Interviewer: The target is an HdeA/HdeB family protein from Hyphomicrobiales: MFFRNALVAATVSFSAFAAHAADPIGIPACDDFLTKYEACISGKVPEAQKSMFQGQIDQMRKSWTDLAKNPQTKPSMEAMCKSSSDQMKTAVSAYGCTF

The starting binder is a nanobody: QVQLQESGGGLVQAGGSLRLSCAASGSDFTIVYAGWYRQAPGKEREFVAGIGSDGDTKYADSVKGRFTISRDNAKNTVYLQMNSLKPEDTAVYYCAVFVLRISRGGVIFFYISLYWGQGTQVTVSS

Modelled complex:
Amino acid sequence: MFFRNALVAATVSFSAFAAHAADPIGIPACDDFLTKYEACISGKVPEAQKSMFQGQIDQMRKSWTDLAKNPQTKPSMEAMCKSSSDQMKTAVSAYGCTF
Amino acid sequence: QVQLQESGGGLVQAGGSLRLSCAASGSDFTIVYAGWYRQAPGKEREFVAGIGSDGDTKYADSVKGRFTISRDNAKNTVYLQMNSLKPEDTAVYYCAVFVLRISRGGVIFFYISLYWGQGTQVTVSS
């Protein structure tokens, strides 16, 4: 998300979305969940489905980052991400993923 | 998709009790985490209580011992029992649920989405 200030010049160039490395959310259970889910997609999910799952992860990461920065929702994030890991273990067991 | 319906708000005198309900409707979802949040006039929305899929609970310090969160998975409903209400508990209360959805049709994928209710007013008169 880029900007609030009016300083213009910069945005176009490259700063491209150096979303190459996923920024950590800063909540351990959430970062652990997303790391494992990405590994599951890249290693176990069929090729035809990978881009869709990656799109879902990107959406979750953005949403969860916003929630972790918001003082109203941050207190619930550790427990929410822990519950997500528990539920996902069952859902993706057929792919052999570890959560 | 998933719709949330809050109910149980209203006007009550200090020391009284109210029970809020948040019913989730839709198909092919599981609530993985649910919580209640509140926003008083002139303040930011704040966390009140949360409950995970295992039944583990967490409370804001200001409500510990007075509020109890619970869930009925068969009804996809989350409750907040509010006892010993104080005027400073006056707020709009929002339920928020994180749901896991499973898609079919030859593609299996799982995603978690956050849904908010529209809010229910709780007013505690002194």

Where do they meet?

Designer: On a mostly helical surface. The binder's CDR3 lies along a largely hydrophobic stretch that includes target F53, W64, M80, M88 and Y95. CDR1, CDR2 and the framework meet the region from target Q72 to Q87. Numbering is sequential along each chain, with no antibody scheme. Every structure and binding effect here is computed, not measured.

Interviewer: Binder F109 rests on target M52, F53 and Q56, and binder Y111 on Q56. Would you expect F109I with Y111G to loosen the hold?

Designer: Yes, it is predicted to loosen, and no reliable bound arrangement emerges. Removing two rings probably costs packing surface, though neither edit can be blamed alone.

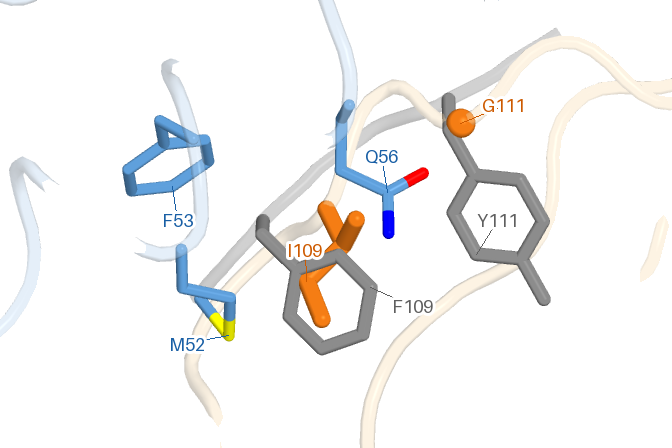
F109I and Y111G laid onto the parent's pose near target M52, F53 and Q56, with old side chains gray, new ones orange and target residues blue. These views use one predicted model apiece and draw its polar contacts as dashes; the text follows the consensus of the predictions, so the two can differ.

Interviewer: Binder I108 lies against target Y95. What does I108N do to affinity?

Designer: Predicted affinity stays about the same, so the parent sequence stands. Asparagine only grazes target F53 and Y95, which suggests that the isoleucine's packing contributes little.

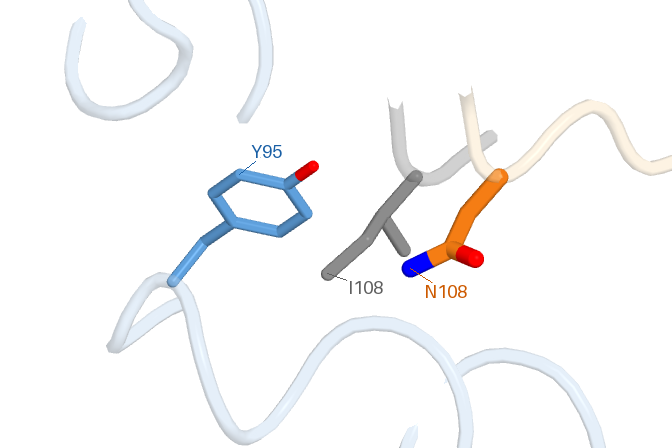
I108N beside target Y95.

Interviewer: Binder F110 contacts target M88, A91 and V92, with a backbone hydrogen bond to target Y37. Is F110D harmful or helpful?

Designer: Harmful in the prediction, which leaves the binder's placement uncertain. Burying a charge among nonpolar side chains is probably too costly.

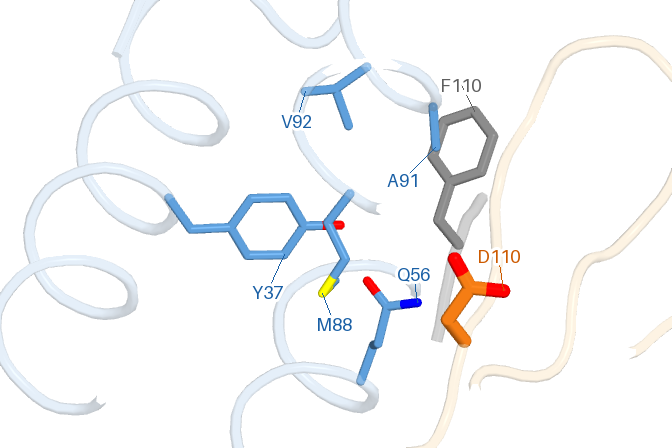
F110D with target Y37, Q56, M88, A91 and V92.

Interviewer: Binder I112 sits against target W64 and S84. Does the nanobody bind better with I112Y?

Designer: No, predicted binding is worse, with no dependable pose. Tyrosine may be too large for the space beside that tryptophan.

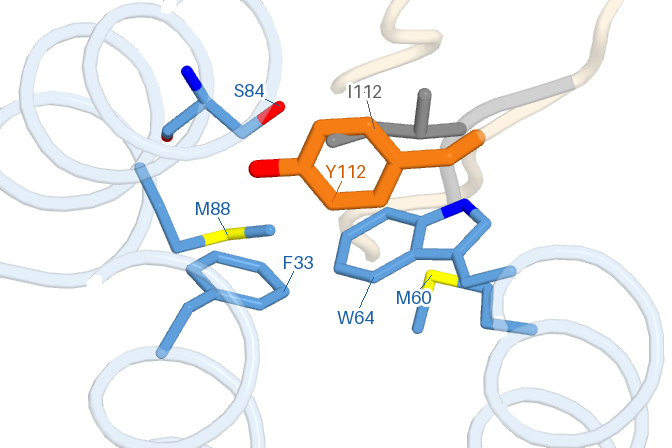
I112Y laid onto the parent's pose among target F33, M60, W64, S84 and M88.

Interviewer: In CDR2, G52 just brushes target S83. Does G52H hurt binding?

Designer: Yes, it is predicted to hurt. The new contacts are unclear, but a bulky ring may not fit so close to the target helix.

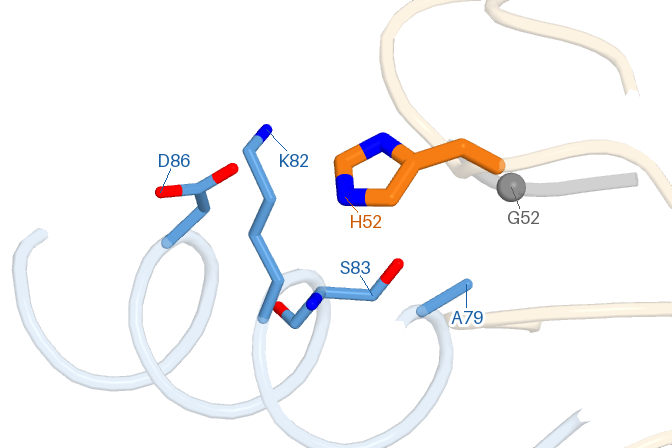
G52H near target A79, K82, S83 and D86.

Interviewer: Binder Y33 covers target S76, A79 and M80, while binder G106 has no consistent contact. Would Y33K with G106Y loosen the hold?

Designer: Yes, the modelled hold loosens and the pose becomes uncertain. Trading a flat ring for a flexible, charged chain could spoil the packing, though G106Y may also contribute.

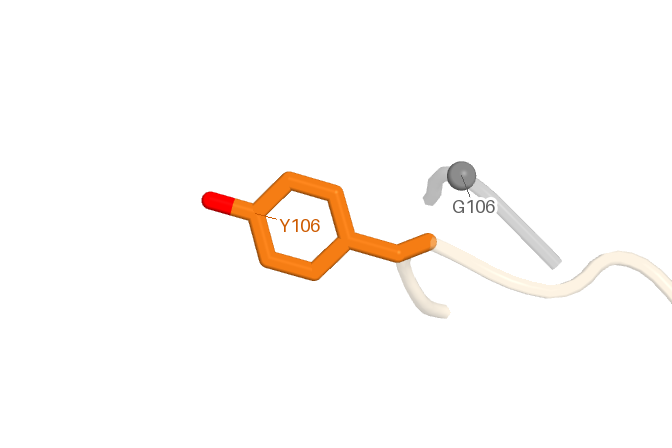
G106Y laid onto the parent's pose, with no target residue close enough to draw.

Interviewer: In CDR1, T30 grazes target Q87, while V32 leans on it and makes a backbone hydrogen bond to target S83. What do T30F and V32L do to affinity?

Designer: They reduce predicted affinity, leaving no trustworthy pose. Both add bulk, so I suspect crowding against this polar part of the helix.

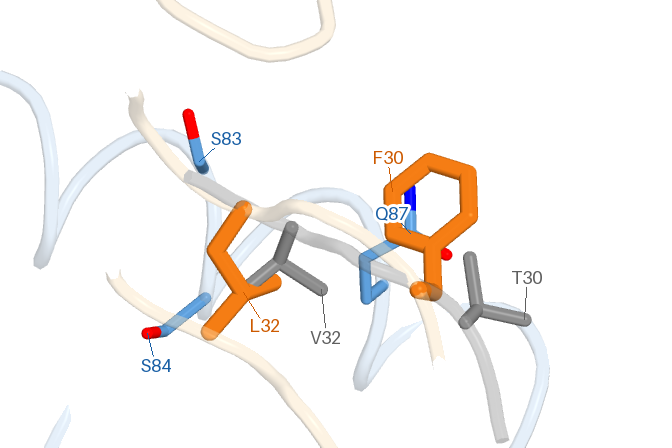
T30F and V32L near target S83, S84 and Q87.

Interviewer: Binder F98 touches target L67 and M80, sharing that methionine with binder Y33. Is Y33N with F98S harmful or helpful?

Designer: Harmful, as computed, and the binder has no clear placement. Two small polar side chains probably cannot cover target M80 as the rings do.

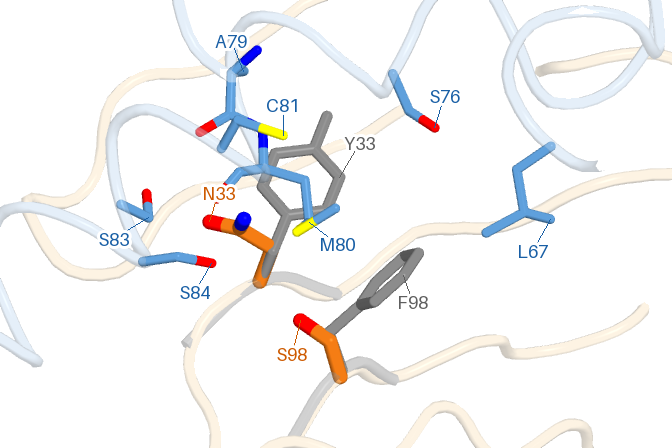
Y33N and F98S laid onto the parent's pose near target L67, S76, A79 and M80.

Interviewer: Binder L100 rests on target Q87, and binder Y33 on target S76, A79 and M80. Is binding better with Y33L and L100N?

Designer: No, it is predicted to be worse, with contacts too uncertain to read. Leucine lacks tyrosine's flat face and hydroxyl, and asparagine offers less nonpolar surface than leucine. Either could matter.

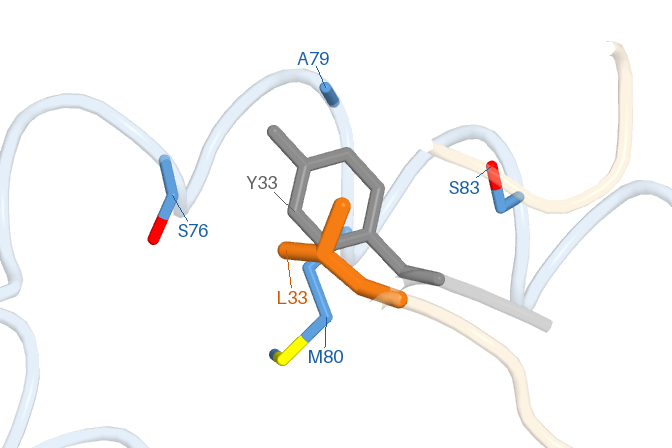
Y33L facing target S76, A79, M80 and S83.

Interviewer: In CDR3, V107 meets target Q49 and M52, and I108 meets target Y95. Does V107I with I108P hurt binding?

Designer: No, the pair improves predicted binding, and this design becomes the parent sequence. I107 contacts target Q49, F53 and Y95, while P108 stays against Y95. The longer side chain may reach the aromatic rings better, and proline may steady the loop, but their effects cannot be separated.

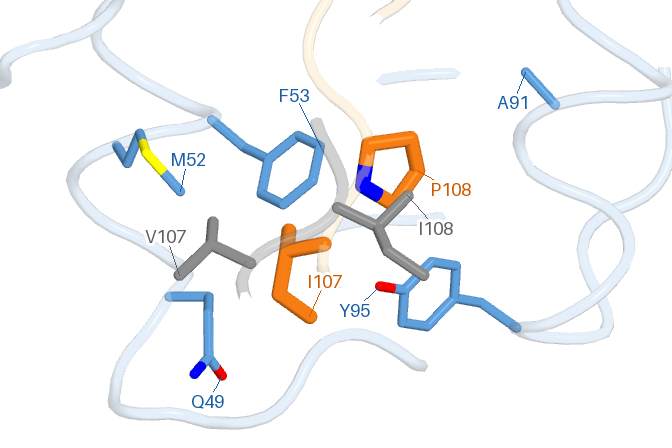
V107I and I108P with target Q49, M52, F53, A91 and Y95.

Interviewer: Binder L114 lies on target L67. Would you expect L114G to loosen the hold?

Designer: Yes, the predicted hold is far looser, with no convincing pose. Glycine removes the side chain that pairs with the target's leucine, and may also make the base of CDR3 too flexible.

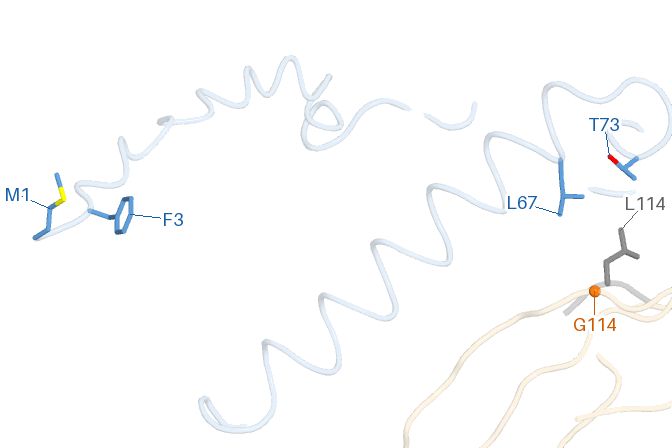
L114G near target M1, F3, L67 and T73.

Interviewer: Binder Y33 still covers target S76, A79 and M80. What does Y33G alone do to affinity?

Designer: It sharply reduces predicted affinity, and the binder cannot be placed reliably. With no accompanying edit, this points to the tyrosine itself, probably through its broad contact with the helix.

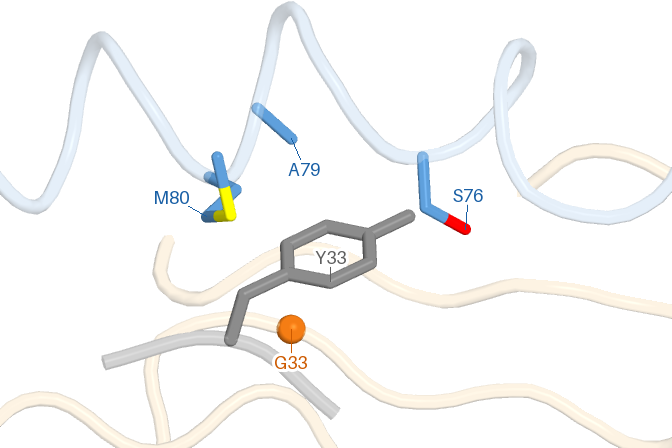
Y33G opposite target S76, A79 and M80.

Interviewer: Binder G106 now skims target Y95, and binder F110 sits against target Y37 and M88. Is G106P with F110Y harmful or helpful?

Designer: Harmful to the modelled complex, whose arrangement becomes doubtful. Proline may forbid a turn that glycine allows, or the added hydroxyl may be awkward to bury.

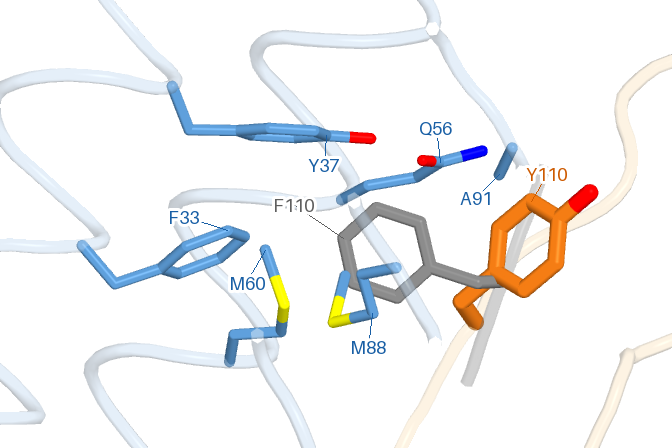
F110Y among target F33, Y37, Q56, M60, M88 and A91.

Interviewer: Binder I112 contacts target W64. Does the nanobody bind better with I112V?

Designer: Yes, it is predicted to, and the edit joins the parent sequence. Valine touches both target W64 and M80. Elsewhere, binder T30 settles against target Q87, and binder Y37 and S53 gain hydrogen bonds to the target's Q72 backbone and S83, respectively. Binder V32, L100 and W116 each lose some packing. The smaller side chain may let the whole binder seat differently, consistent with tyrosine being too bulky here.

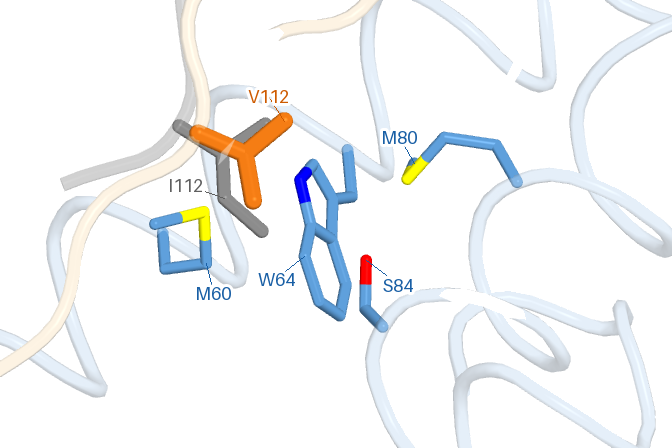
I112V beside target M60, W64, M80 and S84.

Interviewer: Binder T30 now rests on target Q87, and binder Y111 only brushes target Q56 and M60. Does T30N with Y111T hurt binding?

Designer: No, predicted binding improves greatly, and both edits carry forward. N30 hydrogen-bonds to target Q87, while T111 just grazes target M60. Binder L100 gains contact with target S84, though the bond to the target's Q72 backbone goes. Pairing two amides is a plausible gain, but shedding a little-used ring may also count.

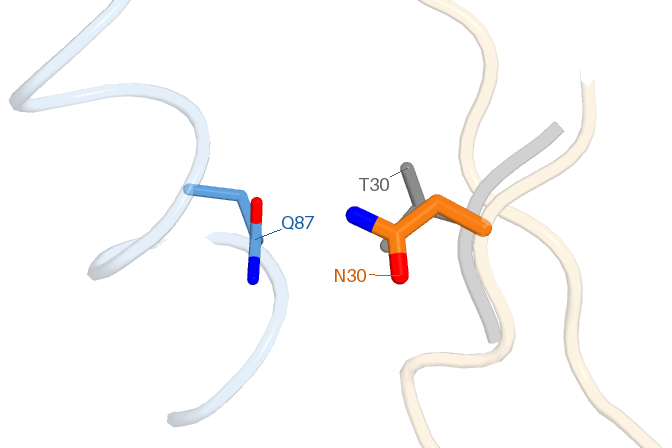
T30N next to target Q87.

Interviewer: Binder G52 lightly touches target S83, and binder D54 forms a salt bridge with target K82. Would G52T with D54S loosen the hold?

Designer: No, the computed hold tightens, and both enter the parent sequence. T52 fits against target A79 and S83, while S54 has no stable contact. Binder Y33 gains a hydrogen bond to target S76, and binder F98 reaches target M77. Binder S53 trades its backbone bond to target S83 for a bond to Q87, and binder L100 leaves target S84. Threonine may fill a gap too small for histidine, though neither edit is isolated.

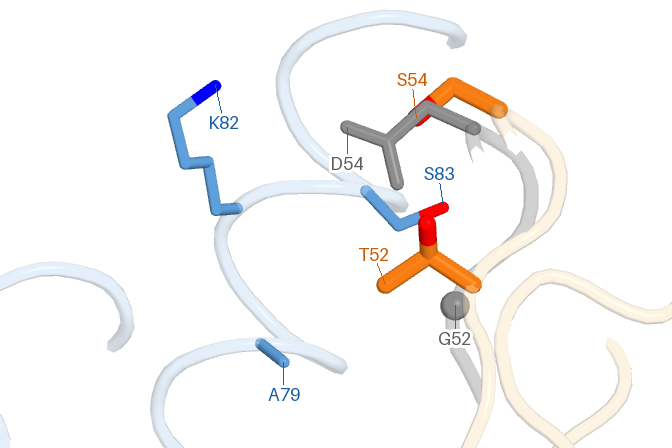
G52T and D54S near target A79, K82 and S83.

Interviewer: Binder Y33 now bonds to target S76 while covering A79 and M80, and binder F98 touches target L67, M77 and M80. What do Y33H and F98M do to affinity?

Designer: Predicted affinity falls steeply. H33 still touches target S76 and M80 but loses A79 and the hydrogen bond. M98 meets target T73 and M80, leaving L67 and M77, and binder F110 lets go of target Q56. The replacements probably cover this surface less completely.

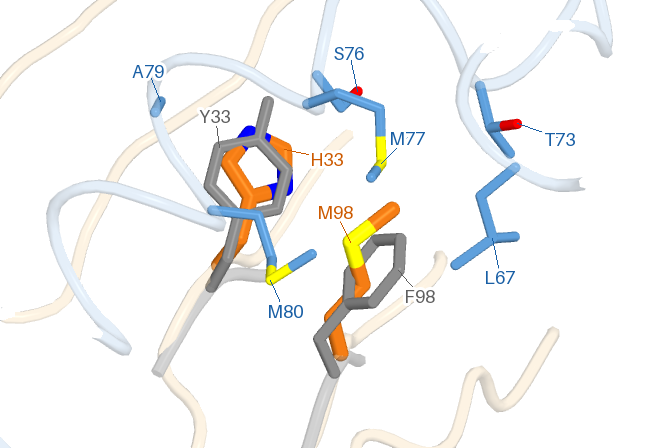
Y33H and F98M with target L67, T73, S76, M77, A79 and M80.

Interviewer: Binder N30 hydrogen-bonds to target Q87. Is N30R harmful or helpful?

Designer: Very harmful, by prediction. Arginine hardly touches Q87, binder Y33 loses its bond to target S76, and binder F110 loses packing against target Q56. Arginine is probably too long to reproduce the short amide's geometry.

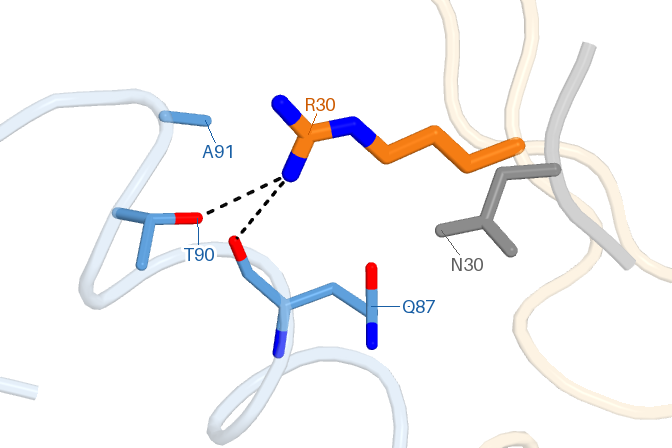
N30R near target Q87, T90 and A91.

Interviewer: Binder Y33 holds target S76, A79 and M80, and binder F109 rests on target M52, F53 and Q56. Is binding better with Y33V and F109I?

Designer: No, it is predicted to be far worse. V33 keeps target A79 and M80 but loses S76, and I109 loses target M52. In CDR2, T52 loses its packing and S53 its bond to target S83. These branched side chains seem to lack the reach of the rings, although their shares of the loss are unknown.

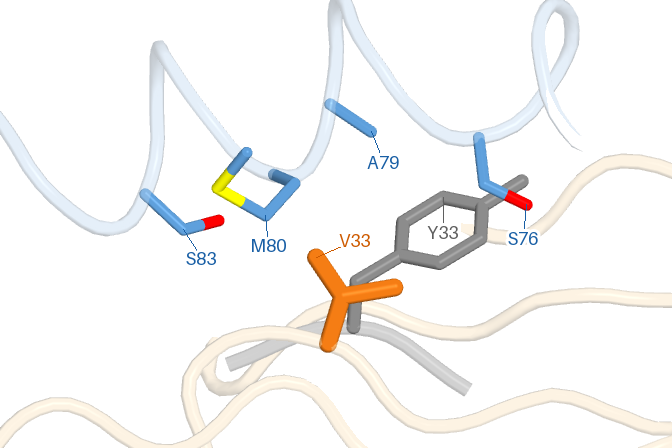
Y33V facing target S76, A79, M80 and S83.

Interviewer: Which design comes out best overall?

Designer: The one carrying T30N, G52T, D54S, V107I, I108P, Y111T and I112V. It is predicted to bind far better than the start, with a confidently modelled interface: QVQLQESGGGLVQAGGSLRLSCAASGSDFNIVYAGWYRQAPGKEREFVAGITSSGDTKYADSVKGRFTISRDNAKNTVYLQMNSLKPEDTAVYYCAVFVLRISRGGIPFFTVSLYWGQGTQVTVSS

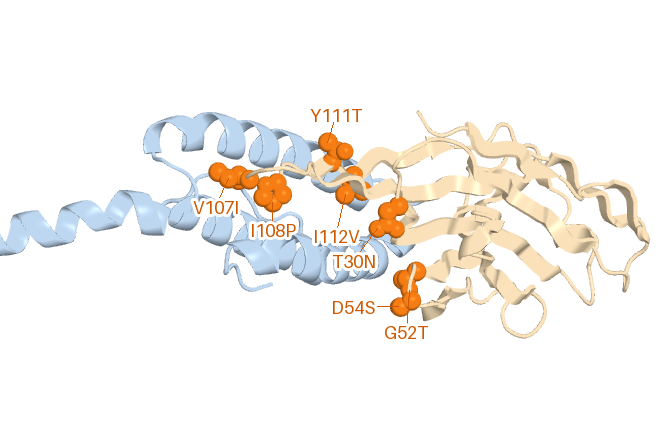
The final complex, with the target pale blue, the binder pale orange and side chains that differ from the start as orange spheres.

Interviewer: What does this target want from a binder?

Designer: The predictions favor an aromatic core: binder Y33 over target S76, A79 and M80, F98 against target L67, M77 and M80, F109 on target M52 and F53, and F110 among target F33, Y37, M60, W64 and M88. Around it they favor nonpolar side chains of the right size, with valine at binder position 112, leucine at 114, and isoleucine and proline together at 107 and 108 against target Y95.

Along target S83 and Q87, they favor short polar residues such as binder N30, T52 and S53. Neither the ring at binder position 111 nor the salt bridge from 54 appears essential. They argue against stripping the core rings, putting a charge at 110 or glycine at 114, and adding large side chains at 30, 52 or 112.